User: A phenylalanine on a helix sits at the centre of a nanobody's site on ClpS, the Clp protease adaptor from a Chlorobiota bacterium.

Target: MFLMHSTEQAPDILEIYEIETVDSQNANGNGNVILFNDDYHTFDDVIVQILKATHCSIQKAEQYTWEVHNNGKSNVFQGSIVDCLFVSAVLEEIDLKTHIEY

Starting nanobody: EVQLVESGGGLVQAGESLRLSCAASGSTLSTKAVGWYRQPPGKQREGVAAISADGTIAYAESVKGRFAISKANAKNTVYLQMNSLRPEDTAVYYCKVLVGLIDYWGQGTQVTVSS

Here is the predicted structure of the unmutated complex.
């Protein structure tokens, strides 16, 4: 069961924008899309947007959303750098914050 | 309705250049992520180059240094300049834009590079 968002969780916002270098080499030099936490989106908003961006299972989208909430970020997609750019674009359509690493 | 019209494909010899164009209507490309994909014979479609909404450009490793993506916002058109073409660049090339929830694709244009 998804948590229906009606909470005011302002204190758990992470304000840190960091250039993060992650050693997550994939075959053919694939990239990674990192999604960051904020205080503007509900769990459902984030889950739906991850589904749209990555076409993953709903269980994976829930897992990623929980990871962002608990850890401040999650690696939500691995693929070519071009695909990562489009995944990031979909996530950022609702003002989610992302970073592409490779 | 968003429509993408591609042009510029053809048959060329290795080492030559082509410029692909993708003219858009029904949506403004200047604020959107836009890019080029290709489907080589017998293979899955793969990303070639893209420009994000904030202007960040990405290239597939196999084309970096040879291909250049650009936009002409006044013409609502995205280009792919393809230099130093190789036989392995042979593919159907597609432009793509994401508007809202929907991927819009061009019709595809054939690029064939003979040795």
């Amino acid at each position: 069961m998804f948590l229906m968002h009606s909470t005011e969780q302002a204190p758990d916002i992470l304000e840190i924008y960091e250039i993060e270098t992650v050693d997550s080499q994939n075959a053919n030099g694939n990239g990674n899309v990192i999604l960051f936490n904020d205080d503007y989106h509900t769990f459902d908003d984030v889950i739906v947007q991850i589904l749209k961006a990555t076409h993953c299972s709903i269980q994976k989208a829930e897992q990623y959303t929980w990871e962002v909430h608990n850890n401040g970020k999650s690696n939500v997609f691995q693929g070519s750098i071009v695909d990562c750019l489009f995944v990031s674009a979909v996530l950022e359509e609702i003002d989610l914050k992302t970073h592409i690493e490779y | 309705e968003v429509q993408l019209v591609e042009s510029g494909g053809g048959l060329v010899q290795a080492g030559e250049s082509l410029r692909l164009s993708c003219a858009a209507s029904g949506s403004t490309l200047s604020t959107k992520a836009v890019g080029w994909y290709r489907q080589p014979p017998g293979k899955q479609r793969e990303g070639v180059a893209a420009i994000s909404a904030d202007g960040t450009i990405a290239y597939a490793e196999s084309v970096k240094g040879r291909f250049a993506i650009s936009k002409a916002n006044a013409k609502n058109t995205v280009y792919l300049q393809m230099n130093s073409l190789r036989p392995e660049d042979t593919a159907v090339y597609y432009c793509k834009v994401l508007v809202g929830l929907i991927d819009y694709w061009g019709q595809g244009t054939q690029v064939t590079v003979s040795s």

How do they meet?

Reply: That phenylalanine is target F86, contacted by binder A33, Y37, A50 and K96, with each chain numbered sequentially. Binder A50, S52 and A58 meet target L85, and Y37 hydrogen-bonds to target D83. Every structure and binding effect here comes from computation, not experiment. Each mutant is compared with the template, the best design so far.

User: Could V34→F with A50→M weaken the interaction?

Reply: Yes, it likely weakens it greatly. In the template, CDR2's A50 rests against target L85 and F86, while V34 grazes F86. The mutant has no reliable pose, so crowding is only an inference.

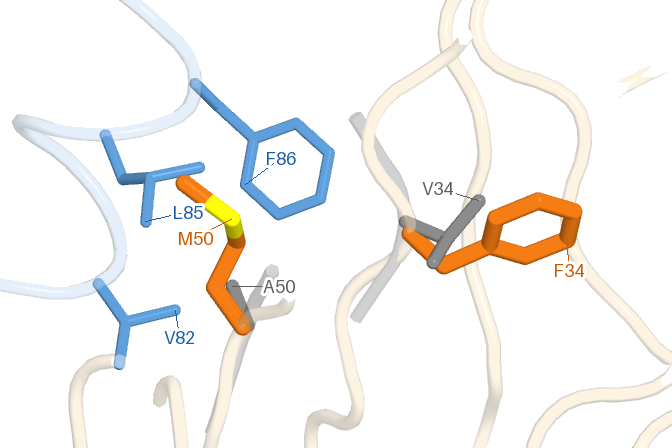
A50→M and V34→F on the template's pose, with old side chains gray, new ones orange, and target V82, L85 and F86 blue. The close-ups each come from a single predicted structure, whose polar contacts are dashed; the description keeps to bonds found in a majority of the models.

User: With G35→E and Y59→F, is binding tightened or loosened?

Reply: Much loosened, by the prediction. Binder G35 lies at the edge of target F86, and Y59 skims target I81 and V82. No dependable pose emerges; a charged glutamate may suit that nonpolar surface poorly.

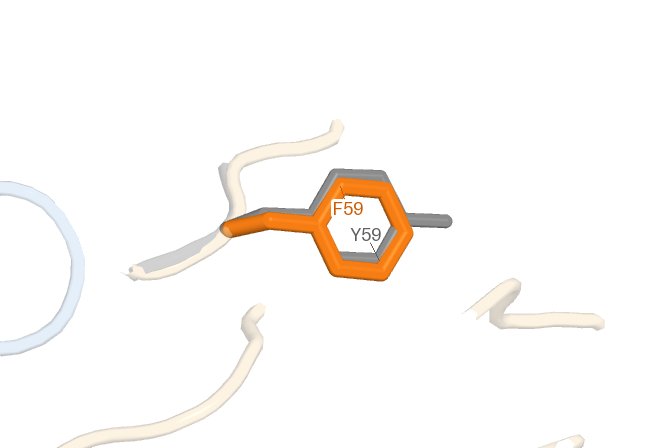
Y59→F on the template's pose, with no target residue close enough to draw.

User: Does T56→L with L101→K make the binder stick better?

Reply: No, predicted binding is worse. Position 56 only brushes target L85 either way. CDR3's L101 lies against target K52, and lysine there brings two positive charges together, a plausible source of repulsion.

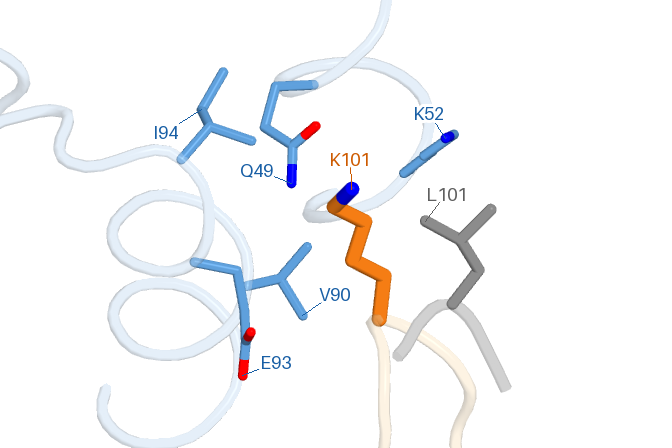
L101→K near target K52, V90 and E93.

User: How does I51→P with S52→I fare against the template?

Reply: Far worse, as modelled. Binder S52 sits against target L85, which I51 just reaches. The mutant cannot be placed reliably; proline may distort the strand leading into the CDR2 loop.

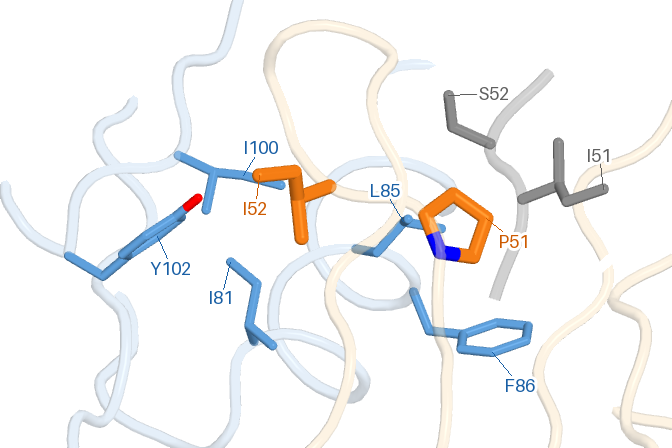
I51→P and S52→I on the template's pose, near target I81, L85 and F86.

User: Rate S52→Q with L98→G: helps, hurts, or neutral?

Reply: It is predicted to hurt. Q52 keeps the contact with target L85, hydrogen-bonds to its backbone and reaches target A89. But glycine gives up L98's packing against target V90, which may outweigh those gains.

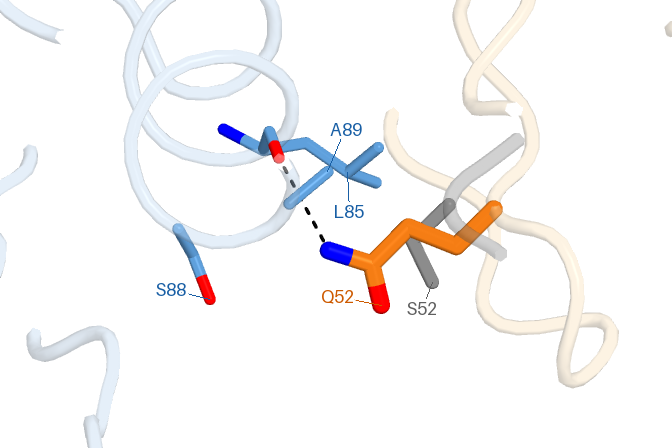
S52→Q beside target L85, S88 and A89.

User: Could A50→M, S52→F and L101→W weaken the interaction?

Reply: Yes, a large loss is expected. All three enlarge side chains already touching the target, at L85, F86 or K52. They may not fit, though no trustworthy pose shows it.

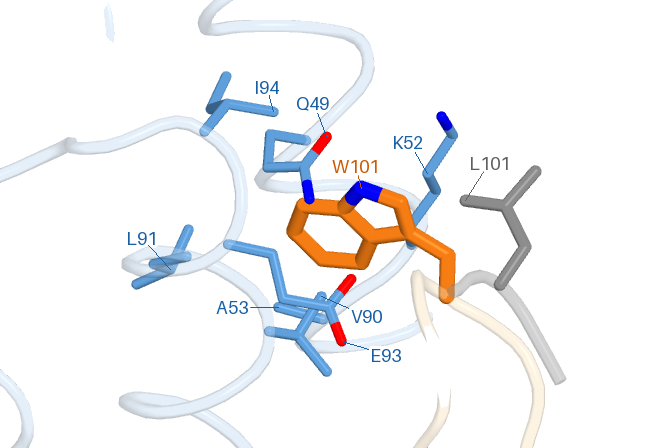
L101→W on the template's pose, near target K52, V90 and I94.

User: With S52→M, K96→N and L101→G, is binding tightened or loosened?

Reply: Sharply loosened, in the model. The original residues meet target L85, F86 and K52, respectively. Shortening both CDR3 side chains may remove support, but the mutant's pose is uncertain.

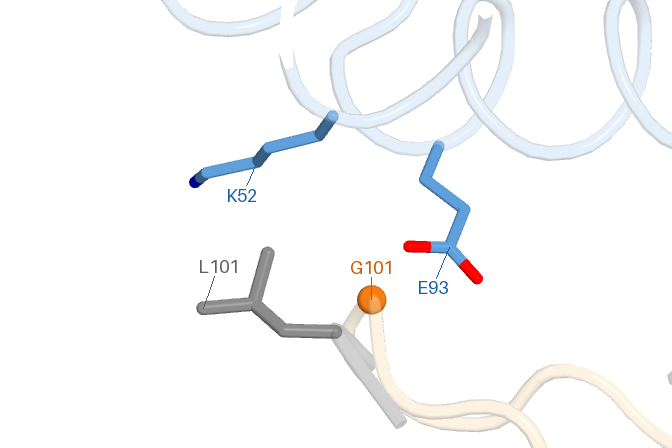
L101→G on the template's pose, near target K52 and E93.

User: Do V34→L, K96→I and L98→A improve the grip?

Reply: No, computed binding worsens. Position 34 still grazes target F86, and I96 keeps lysine's contact with that ring, but A98 scarcely reaches target V90. That loss may matter more than binder T56's new packing on target L85 and D103's new hydrogen bond to target H55.

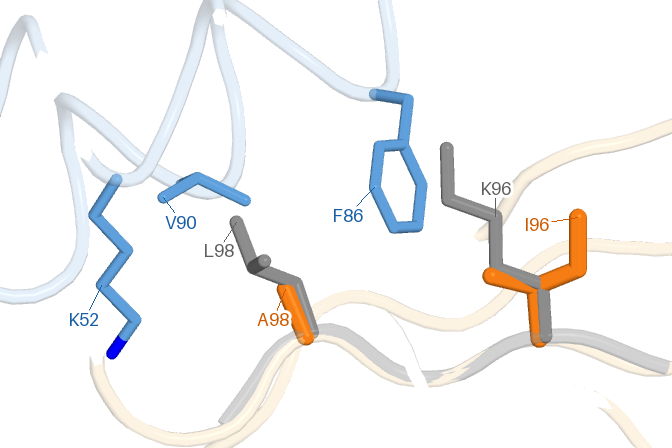
L98→A and K96→I near target K52, F86 and V90.

User: How does the mutant with K32→N, A33→I and L98→I compare?

Reply: It fares better in the prediction and becomes the template. CDR1's I33 spans target L85, F86 and A89, where alanine meets only F86, and I98 touches F86 as well as V90. Position 32 makes no steady contact either way. Broader hydrophobic packing may explain the gain, though no substitution is isolated.

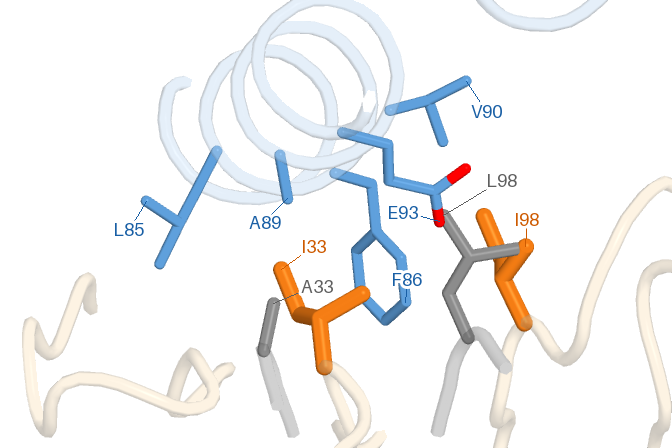
A33→I and L98→I against target L85, F86, A89 and V90.

User: Rate A50→F with I51→Q: helps, hurts, or neutral?

Reply: It hurts badly, as computed. Binder A50 adjoins target F86, and I51 skims target L85. No credible pose results; perhaps an aromatic ring cannot fit where a methyl group does.

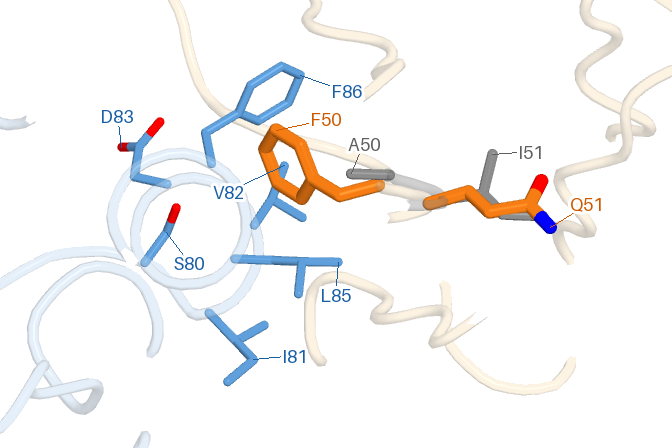
A50→F and I51→Q on the template's pose, near target V82, L85 and F86.

User: Could I33→F, A50→E and G100→Y weaken the interaction?

Reply: Yes, severely, by the prediction. The binder adopts a different pose, with positions 33 and 50 leaving the F86 patch to graze target H55 and L3. Y100, unlike glycine, rests on F86 and hydrogen-bonds to target D83 and, through backbone, H55, apparently without compensating.

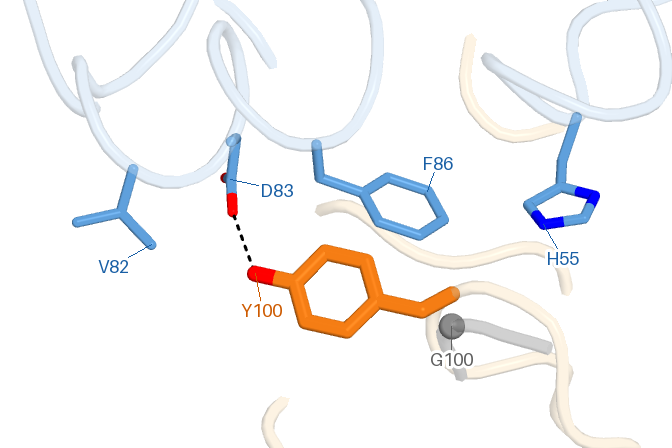
G100→Y near target H55, D83 and F86.

User: With A50→V, T56→G and L101→V, is binding tightened or loosened?

Reply: Greatly loosened, by the look of the model. The template residues contact target F86, L85 and K52, respectively. Even valine may be too large at 50, but without a reliable pose the cause stays open.

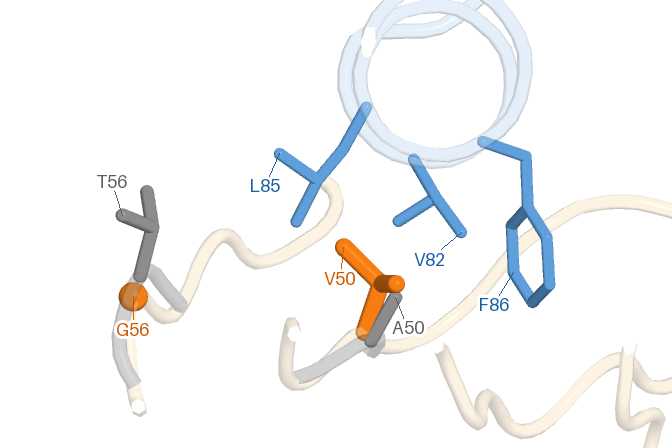
A50→V and T56→G on the template's pose, near target V82, L85 and F86.

User: Does I98→T with D103→S make the binder stick better?

Reply: No, it is expected to bind worse. T98 keeps target F86 but loses V90, and S103 drops aspartate's faint contact with target H55. The shorter side chains may lack the reach.

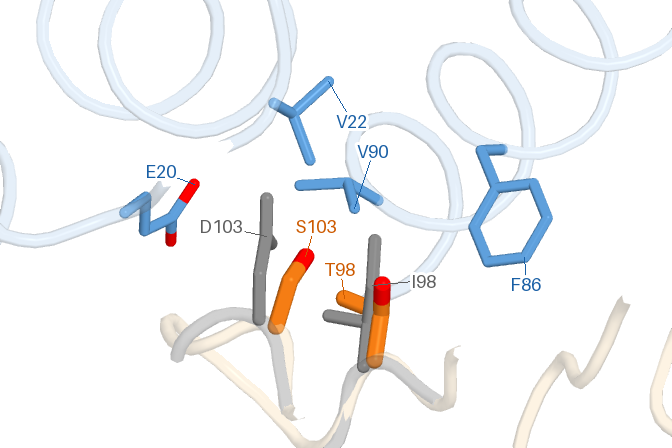
I98→T and D103→S with target E20, V22, F86 and V90.

User: How does A50→W with L101→W fare?

Reply: Far worse, computationally. Tryptophans replace compact residues against target F86 and K52, and no convincing pose remains. Excess bulk is a reasonable guess.

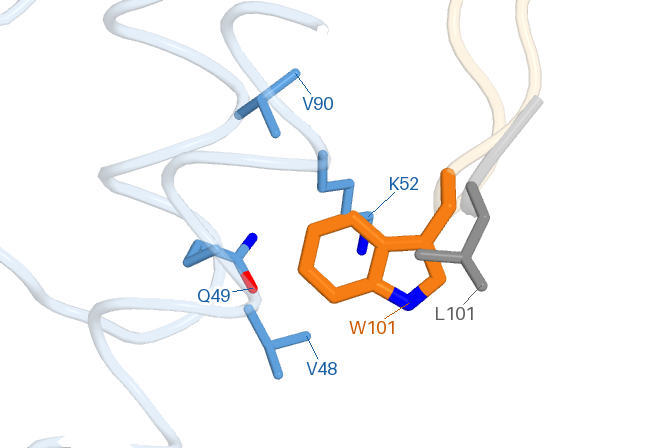
L101→W on the template's pose, near target Q49, K52 and V90.

User: Rate N32→K with I98→N: helps, hurts, or neutral?

Reply: It helps, as predicted, and this mutant becomes the template. The pose shifts, and the restored K32 forms a salt bridge with target E93, where asparagine has no steady partner. N98 keeps target V90 but gives up F86. The charge pair may drive the gain, although K32 lacks it in the starting design, so context seems to matter.

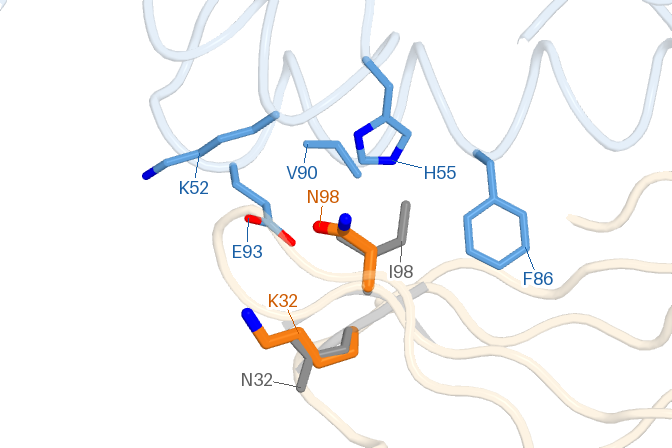
N32→K and I98→N near target F86, V90 and E93.

User: Could I33→V, Y59→L and N98→D weaken the interaction?

Reply: Yes, the predicted loss is large. The contacts explain little: V33 keeps target L85, F86 and A89, L59 loses only light touches on target I81 and V82, and D98 meets both F86 and V90. Placing a carboxylate against those nonpolar residues may be costly.

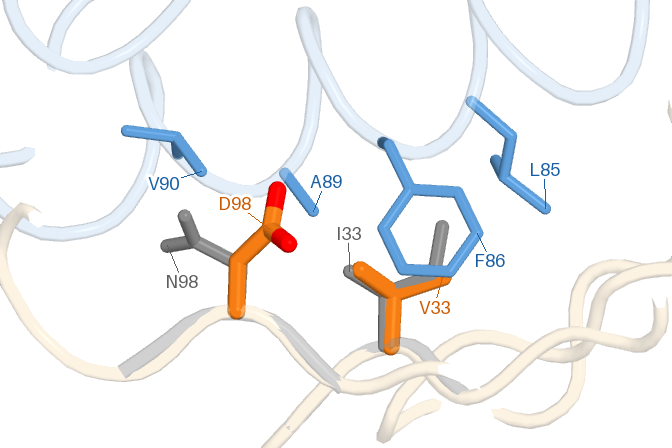
I33→V and N98→D beside target L85, F86, A89 and V90.

User: With I33→G and I57→T, is binding tightened or loosened?

Reply: Tightened, in the model, and both carry forward. G33 surrenders isoleucine's packing and merely brushes target F86 and A89, while position 57 still skims target L85. Elsewhere, binder K32 settles against target E93, A50 regains L85, and N98 hydrogen-bonds to target K52's backbone, although Y37 loses F86. Removing a side chain may let its neighbours seat better.

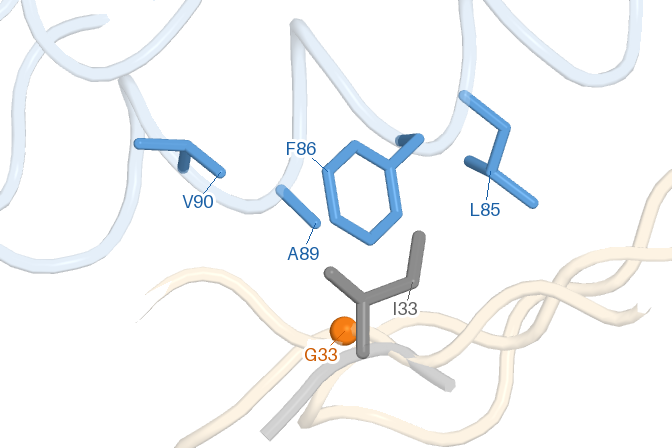
I33→G near target L85, F86, A89 and V90.

User: Which design is best overall?

Reply: That last mutant, which differs from the start by A33→G, I57→T and L98→N. Its predicted binding is far better than the start's, and its interface is modelled with confidence.

Final nanobody: EVQLVESGGGLVQAGESLRLSCAASGSTLSTKGVGWYRQPPGKQREGVAAISADGTTAYAESVKGRFAISKANAKNTVYLQMNSLRPEDTAVYYCKVNVGLIDYWGQGTQVTVSS

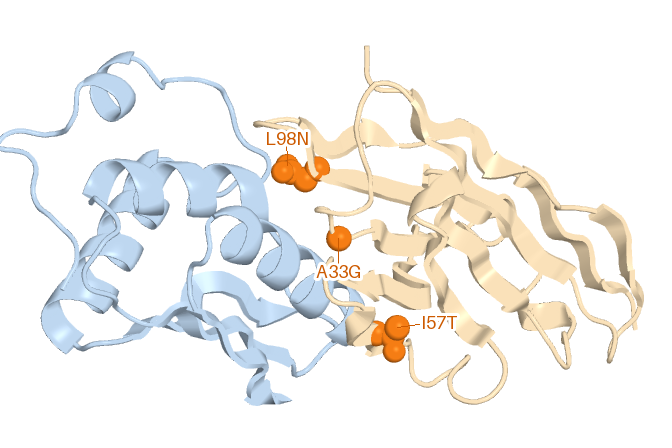
The final complex, with target pale blue, binder pale orange, and side chains that differ from the start as orange spheres.

User: What does this target want from a binder?

Reply: The predictions favor compact packing on its hydrophobic helix, bordered by polar contacts. Small binder residues A50 and A58 cover target L85, with A58 also on I81. K96's long chain lies on target F86, and L101 meets target Y17 and K52. Position 98 appears to need an uncharged side chain that reaches target V90; asparagine also touches F86 and bonds to K52's backbone. Around these, binder K32 pairs with target E93, Y37 hydrogen-bonds to target D83, and D103 to target H55. Improved designs hold either isoleucine or glycine at 33, so no simple size rule applies there.

The predictions disfavor anything larger than alanine at binder position 50, very short or acidic residues at 98, and positive charge at 101. Because the substitutions all come in groups, each preference remains an inference.